Antibody variants against a Cenarchaeum helix-turn-helix transcriptional regulator

The target is a helix-turn-helix transcriptional regulator from unclassified Cenarchaeum: MSRSISLLQLLKYDTTQKILVALADAESRALLLATIKDEKSAAELSEELHIPLSSVYKKLSTLVDLALMEVTRIDVEPRGRKKFKLYKSRIAKAEIRIEGSKPETILELAPN

The starting antibody Fv, with heavy (HC) and light (LC) chains each numbered sequentially: VH: QITLKESGPTLVKPTQTLTLTCTVSGFSVTDYGVHWIRQPPGKALEWLGLISYRGNKAYNAAFMSRLTITKDNSKNQVVLTMNNMDPVDTATYYCARGDPIEDYFPYWGQGTLVTVSS VL: DIQMTQSPSSLSASVGDRVTITCKASQDIDDDLAWYQQKPGKAPKLLIYDATKRFTGVPDRFSGSGYGTDFTFTISSLQPEDIATYFCQQNDIFPYTFGQGTKLEIK

This is the structural model for those sequences.
């Protein structure tokens, strides 16, 4: 029989699982890696990584919601009518450990 | 601490060109954009335009034909130039810095009143 | 351009009163709205950003609510030092636009 999971344990598990799923996605990892050193726009990331722009926006939204990516500033397009966001990775390193003596997967994130 | 200060003439004759300088400290104009905002006496604030950290510009269309915003990165200064001044342009002129992500303005200069009259 | 319509234009209240000021945008601006306090001869002071968030150091008697087109600014218990003009600003679309303000006086 499965044992009861407390609300706190369930919330912690759900967040760790969502981060692991996001880090399993090759394009999401590429977005993080490309923005460790320099902030970049969605358009720059799409062009640099050869990922369709609509997919870049969707994945950036997920990474921002998980606090793995952040919007660092806005800028203005050269023609001066539209603003755009610049994104940067909030993490510099992620480590995943599975140890037979531990009851749960350990996820360690180092800030950027 | 972050400060902005507007400087320039306080009296300008109609048709003349106004030049105001915003001198900033506590941040670099290569890291943050600076906005120009004015307030005619007893009236609402009017956003004039901005120059971004990279030097990109946006202007309010109502002023675009006579408005130029430039900056000098080495002096940490932003310059407003407004041609063909008219008595209706009498206002307090402010420079302001936004939050890096969004353009609400926690940091304003003290403002300078520019009177346009004969 | 997005027009910001504020009401009331002026308001008189007693110390300790709850004061409410509204701001209406002519189109949907999500939560891209700020509230400012301005005293005579001074630059505006930011109180609320993103419609609901208090800026650092702003007393908790000041609050904001709303999303889309209809926004509300509230002072829960009016203090003597709150005599000022209050106005909203949208920062969604250029040109950024400001409400005409609400003059607040203490009886």
């Amino acid at each position: 029989m499965s044992r009861s999971i407390s609300l706190l344990q369930l919330l912690k598990y759900d967040t760790t699982q969502k981060i692991l799923v996001a880090l399993a996605d090759a394009e999401s990892r590429a977005l993080l890696l490309a923005t460790i050193k320099d902030e970049k726009s969605a358009a720059e990331l799409s062009e640099e990584l050869h990922i369709p722009l609509s997919s870049v926006y969707k994945k950036l939204s997920t990474l921002v919601d998980l606090a793995l990516m952040e919007v660092t500033r806005i800028d203005v397009e050269p023609r001066g009518r539209k603003k755009f966001k610049l994104y940067k990775s909030r993490i510099a390193k992620a480590e995943i450990r599975i140890e037979g003596s531990k009851p749960e997967t350990i996820l360690e994130l180092a800030p950027n | 601490q972050i400060t902005l200060k507007e400087s320039g003439p306080t009296l300008v004759k109609p048709t003349q060109t106004l030049t105001l300088t915003c001198t900033v400290s506590g941040f670099s104009v290569t890291d943050y954009g600076v906005h120009w905002i004015r307030q005619p006496p007893g009236k609402a604030l009017e956003w004039l335009g901005l120059i971004s950290y990279r030097g990109n510009k946006a202007y309010n269309a109502a002023f675009m034909s006579r408005l130029t915003i430039t900056k000098d990165n080495s002096k940490n200064q932003v310059v407003l130039t407004m041609n063909n001044m008219d008595p209706v342009d009498t206002a307090t002129y402010y420079c302001a810095r936004g939050d890096p992500i969004e353009d609400y303005f926690p940091y304003w200069g003290q403002g300078t009143l520019v009177t346009v009259s004969s | 351009d997005i027009q910001m319509t504020q009401s009331p234009s002026s308001l008189s209240a007693s110390v300790g009163d709850r004061v409410t000021i509204t701001c209406k945008a002519s189109q949907d601006i999500d939560d891209d709205l700020a509230w400012y306090q301005q005293k005579p001869g001074k630059a505006p002071k930011l109180l609320i950003y993103d419609a609901t968030k208090r800026f650092t150091g702003v007393p908790d008697r000041f609050s904001g609510s709303g999303y889309g087109t209809d926004f509300t600014f509230t002072i829960s218990s009016l203090q003597p030092e709150d005599i000022a003009t209050y106005f909203c600003q949208q920062n969604d679309i250029f040109p950024y636009t400001f409400g005409q303000g609400t003059k607040l006086e203490i009886k």

All structures and binding effects described here are computed predictions, not measurements.

1. Problem: LC Phe94 rests against target Val76, Arg81 and Lys83. What does LC F94G do? Solution: The variant is predicted to bind more weakly than the starting design, which remains the parent sequence. No reliable pose emerges, but glycine probably leaves empty the space that the ring fills.

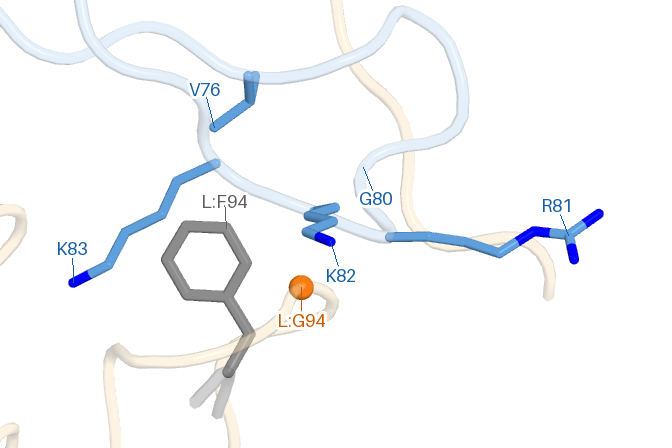
LC F94G near target Val76, Arg81 and Lys83, with the old side chain gray, the new residue orange and target residues blue. The close-ups each come from a single predicted structure, whose polar contacts are dashed; only those that persist from model to model count as bonds in the text.

2. Problem: HC Asn56 touches target Val76 and hydrogen-bonds to its backbone. How does HC N56M fare? Solution: It scores below the parent sequence and is dropped. Its placement is uncertain, though methionine is longer and lacks the amide, so it may suit this exposed backbone poorly.

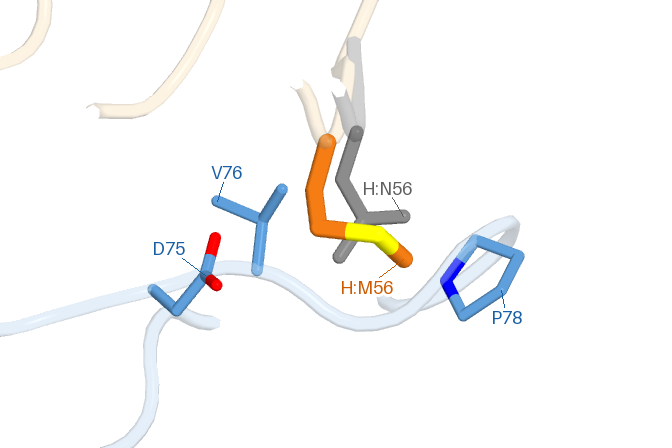
HC N56M beside target Asp75, Val76 and Pro78.

3. Problem: HC Asn56 and HC Ala58 both contact target Val76, with the asparagine also bonding to its backbone. What follows from HC N56Q together with HC A58Y? Solution: Predicted binding is weaker, and neither edit is kept. There is no dependable pose to inspect. The larger side chains may crowd the target loop, but their effects cannot be separated.

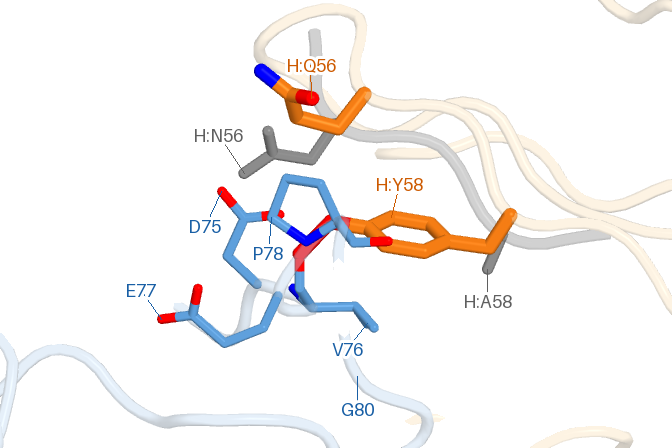
HC N56Q and A58Y with target Asp75, Val76, Glu77, Pro78 and Gly80.

4. Problem: The methyl group of HC Ala58 lies against target Val76. What happens with HC A58N? Solution: The variant is predicted to bind far more tightly and becomes the parent sequence. HC Asn58 still touches target Val76 and adds hydrogen bonds to the backbone of target Glu77 and Gly80. Its short amide, able to both donate and accept, probably matches the loop's exposed peptide groups. Other shifts may contribute: LC Asp92 gains a salt bridge to target Lys82, and LC Ile93 meets target Arg81 and Lys82. Meanwhile, hydrogen bonds disappear from HC Asn56 to target Val76 and from LC Asp92 and LC Tyr96 to target Lys83.

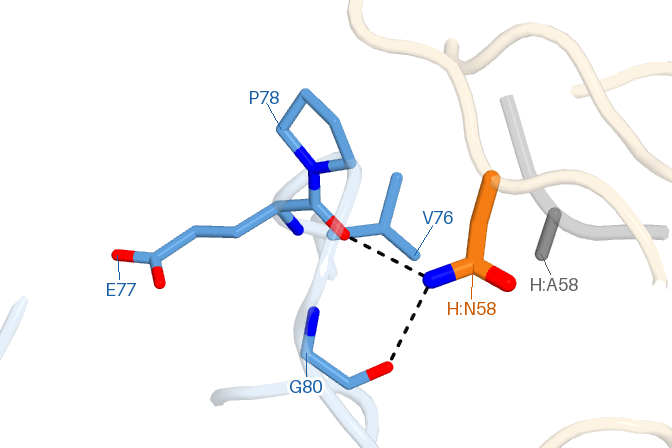
HC A58N alongside target Val76, Glu77, Pro78 and Gly80.

5. Problem: LC Asn91 bonds through its backbone to target Lys83, while LC Ile93 leans on target Arg81 and Lys82. How does LC N91E plus LC I93T compare? Solution: It scores about level with the parent sequence, which stays. LC Glu91 keeps the backbone bond and adds a salt bridge to target Lys83, but LC Thr93 only grazes the target, and HC Arg54 loses its salt bridge to target Asp75. Gains and losses may cancel.

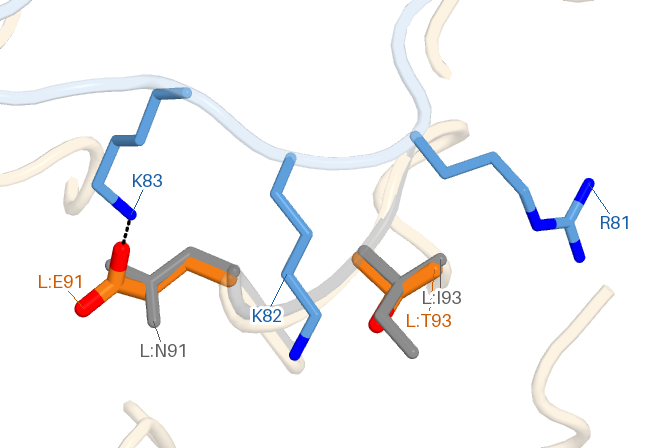
LC N91E and I93T with target Arg81, Lys82 and Lys83.

6. Problem: HC Arg54 forms a salt bridge with target Asp75. What is the effect of HC R54N? Solution: Predicted binding is essentially unchanged, and the edit is not adopted. The asparagine hardly reaches target Asp75, and HC Tyr53 loses its hydrogen bond to target Glu39. These interactions seem to add little here, perhaps because water competes for the same groups.

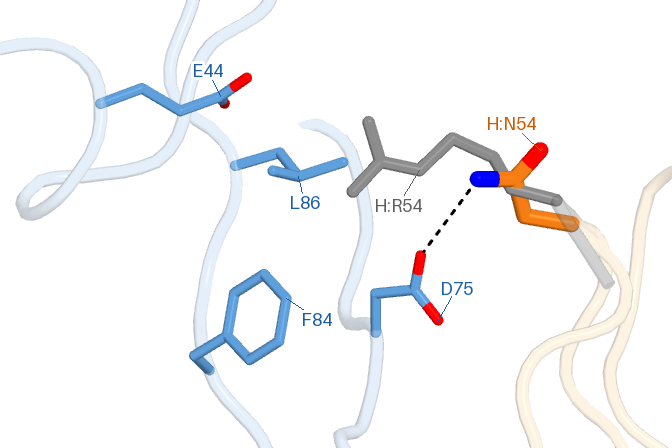
HC R54N near target Glu44, Asp75, Phe84 and Leu86.

7. Problem: HC Asn58 touches target Val76 and bonds to the backbone of target Glu77 and Gly80. Where does HC N58I rank? Solution: It scores below the parent sequence, so asparagine stays. Isoleucine lies against target Val76, Pro78, Arg79 and Gly80, and HC Asn56 regains its bond to the target Val76 backbone. Broader nonpolar contact apparently cannot replace the amide's hydrogen bonds.

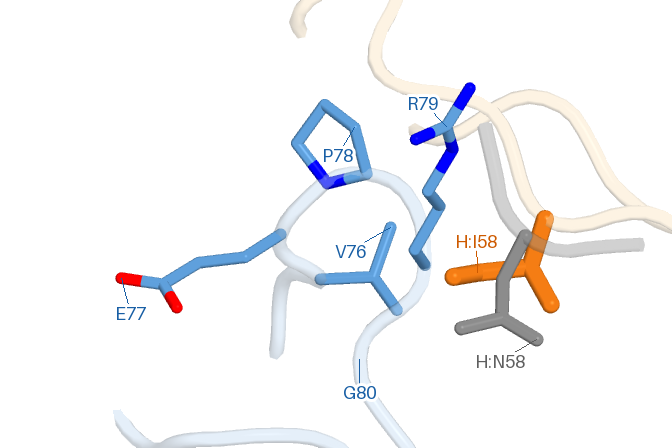
HC N58I beside the target loop from Val76 to Gly80.

8. Problem: LC Phe94 now contacts target Val76, Arg81, Lys82 and Lys83, and its backbone bonds to that of target Arg81. What does LC F94Q do? Solution: The variant is predicted to bind far more weakly and is discarded. It cannot be placed with confidence. Since both glycine and glutamine fall short, this site probably favors a large hydrophobic surface against the valine and the carbon stems of the basic residues.

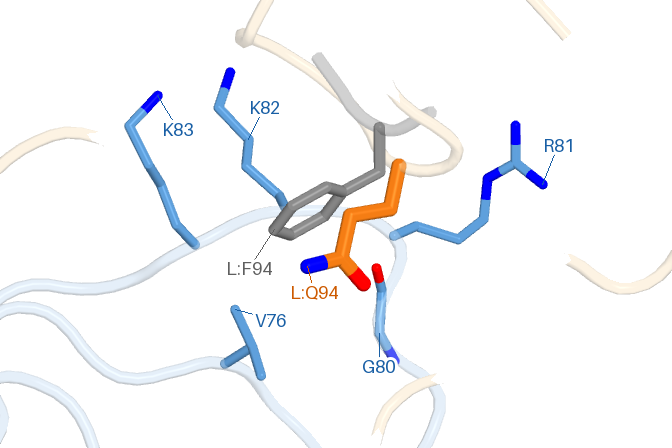
LC F94Q with target Val76, Arg81, Lys82 and Lys83.

9. Problem: HC Asp31 holds target Arg73 through a salt bridge and a hydrogen bond from its own backbone. How does HC D31S fare? Solution: It scores about the same, leaving the parent sequence in place. Serine gives up the salt bridge but keeps the backbone bond, and HC Tyr53 gains contact with target Glu39. The negative charge appears dispensable.

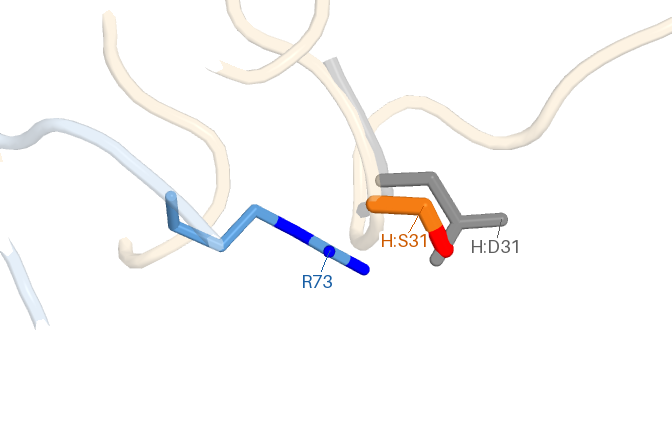
HC D31S next to target Arg73.

10. Problem: HC Tyr53 hydrogen-bonds to target Glu39 and covers target Arg73, Asp75 and Leu86, while LC Asp92 pairs with target Lys82. What comes of HC Y53F plus LC D92E? Solution: The variant is predicted to bind more tightly, and both edits enter the parent sequence. Phenylalanine keeps the ring contacts without the hydrogen bond, and glutamate keeps the salt bridge. A less polar ring may be easier to bury, or a longer acid may reach more comfortably, but the contacts do not explain the gain and neither edit is tested alone.

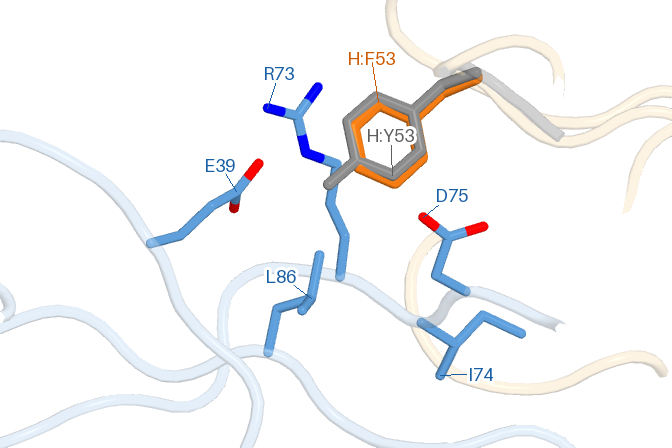
HC Y53F among target Glu39, Arg73, Asp75 and Leu86.

11. Problem: HC Asn58 now touches target Val76 and bonds to the backbone of target Glu77, Pro78 and Gly80. What happens with HC N58Y? Solution: It scores below the parent sequence and is set aside. Tyrosine rests on target Val76 and Pro78 but hydrogen-bonds only to the target Gly80 backbone. A hydroxyl on a bulky ring probably cannot reproduce the compact amide's bonding pattern.

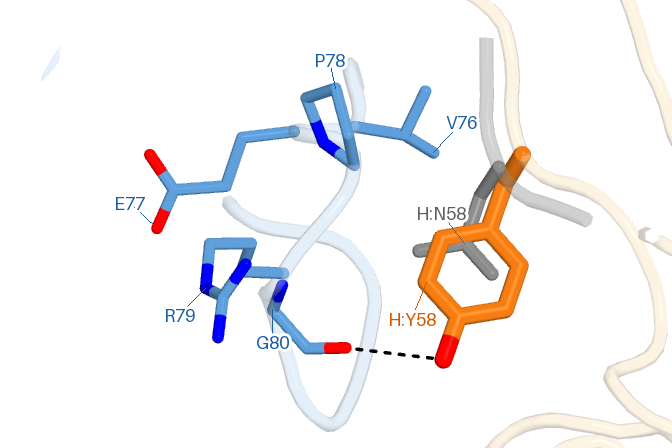
HC N58Y with the target loop from Val76 to Gly80.

12. Problem: HC Gly33, in CDR-H1, makes no lasting contact with the target. How does HC G33I compare? Solution: It scores above the parent sequence and replaces it. The new side chain meets target Ile74, probably covering a hydrophobic patch on the strand that glycine leaves open. HC Phe53 also reaches target Ile74, the HC Asp31 backbone bonds to target Arg73, and HC Arg54 pairs with target Glu39, while HC Asn56 stops packing against target Asp75.

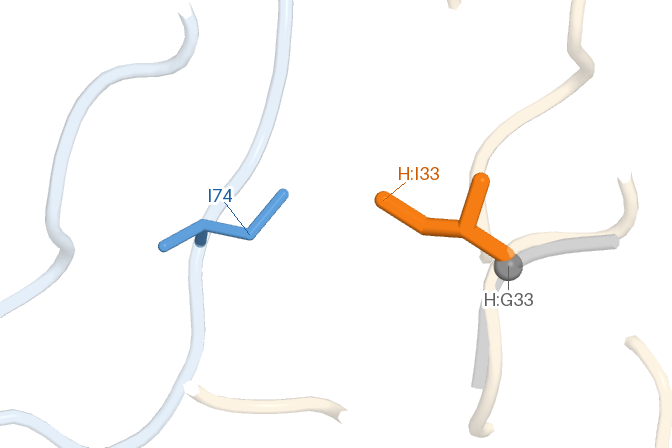
HC G33I next to target Ile74.

13. Problem: HC Phe53 spans target Arg73, Ile74, Asp75 and Leu86. What is the effect of HC F53V? Solution: Predicted binding is much weaker, so phenylalanine stays. No trustworthy pose is available. Valine is hydrophobic but short and branched, which suggests that the ring's reach and flat face matter.

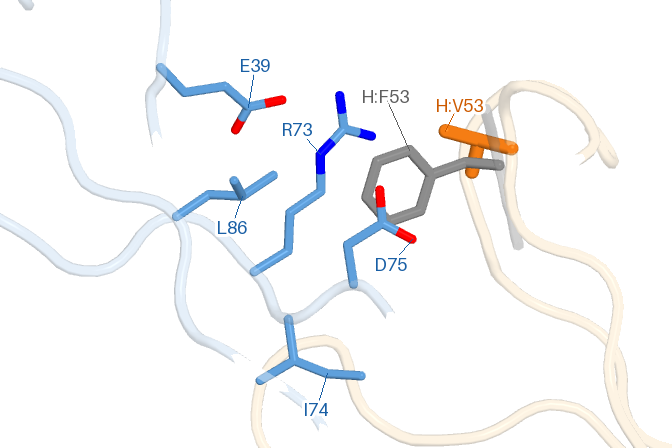
HC F53V laid onto the parent sequence's pose, with target Glu39, Arg73, Ile74, Asp75 and Leu86.

14. Problem: With HC Ile33 present, HC Asn58 bonds to the backbone of target Glu77, Pro78 and Gly80. How does HC N58Y fare in this setting? Solution: It is again predicted to bind more weakly and is dropped. Tyrosine contacts target Pro78 and Gly80 but bonds only to the latter's backbone, supporting the inference that the amide's hydrogen bonds matter more than bulk.

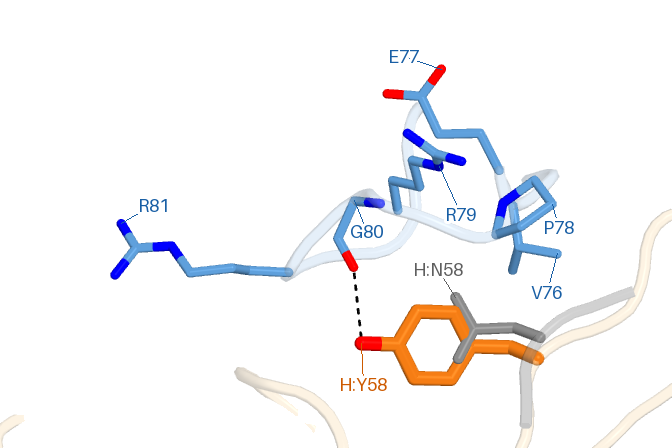
HC N58Y alongside the target loop from Val76 to Arg81.

15. Problem: HC Lys57, in CDR-H2, only brushes target Val76, Glu77 and Pro78. What does HC K57G do? Solution: It scores far below the parent sequence and is not kept. Glycine just grazes target Pro78, but its neighbors change partners. HC Phe53 loses target Ile74, HC Arg54 switches from target Glu39 to Glu44, and HC Asn56 loses its hydrogen bond to target Asp75 while gaining contact with Pro78. Glycine's flexibility may unsettle the loop that positions these residues.

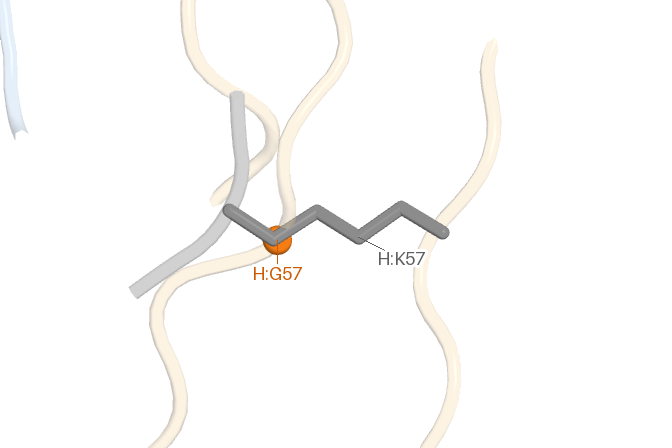
HC K57G, with no target residue close enough to draw.

16. Problem: HC Tyr59, also in CDR-H2, has no persistent target contact. Where does HC Y59E rank? Solution: It scores roughly even with the parent sequence, which is retained. Glutamate makes no steady contact either, so this side chain probably lies outside the interface.

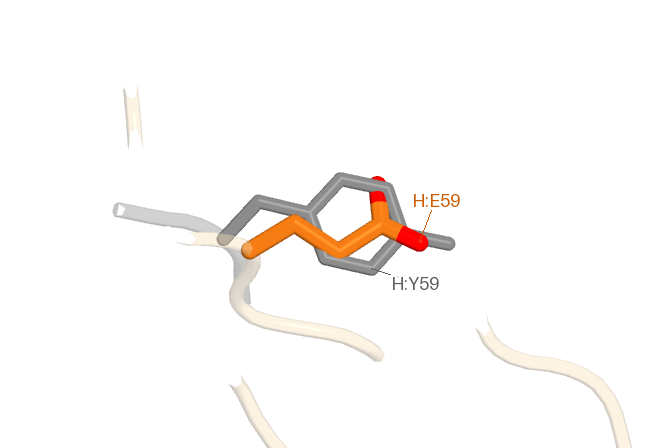
HC Y59E, with no target residue near enough to appear.

The best design overall carries HC G33I, HC Y53F, HC A58N and LC D92E. It is predicted to bind far more tightly than the start, with moderate confidence in the modelled interface.

Its sequence: VH: QITLKESGPTLVKPTQTLTLTCTVSGFSVTDYIVHWIRQPPGKALEWLGLISFRGNKNYNAAFMSRLTITKDNSKNQVVLTMNNMDPVDTATYYCARGDPIEDYFPYWGQGTLVTVSS VL: DIQMTQSPSSLSASVGDRVTITCKASQDIDDDLAWYQQKPGKAPKLLIYDATKRFTGVPDRFSGSGYGTDFTFTISSLQPEDIATYFCQQNEIFPYTFGQGTKLEIK

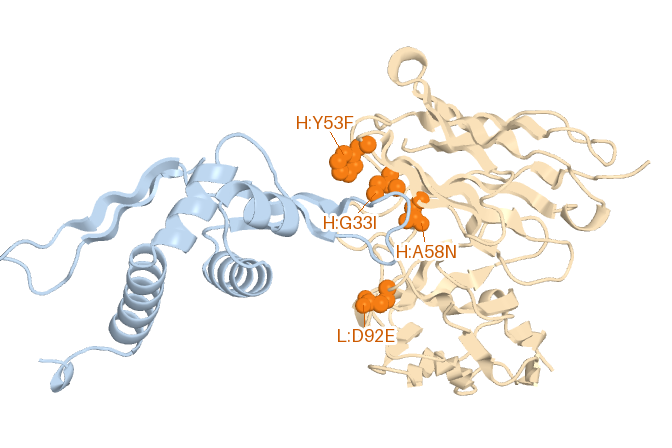
The final complex, with the target pale blue, the binder pale orange and side chains that differ from the start as orange spheres.

The predictions favor a binder that follows the target strand from Val71 to Asp75 and the loop from Val76 to Lys83. Along the strand, they favor a hydrophobic side chain such as HC Ile33 against target Ile74, and an aromatic ring at HC position 53 across target Arg73 to Asp75 and Leu86. HC Pro100 also pairs its backbone with that of target Ile74, though no variant tests it. At the loop, they favor the small amide of HC Asn58 for backbone hydrogen bonds, asparagine at HC position 56, and the ring of LC Phe94 against target Val76 and Arg81 to Lys83.

Salt bridges appear less decisive. Those from HC Asp31 and HC Arg54 can each be removed at little predicted cost, and LC Glu92, facing target Lys82, is favored only as part of a double edit. The changes to avoid, according to the predictions, are replacing the rings at HC 53 or LC 94 with smaller or polar nonaromatic residues, trading the asparagines at HC 56 or HC 58 for bulkier, greasier ones, and putting glycine at HC 57, where a residue that scarcely meets the target may still shape the loop that does.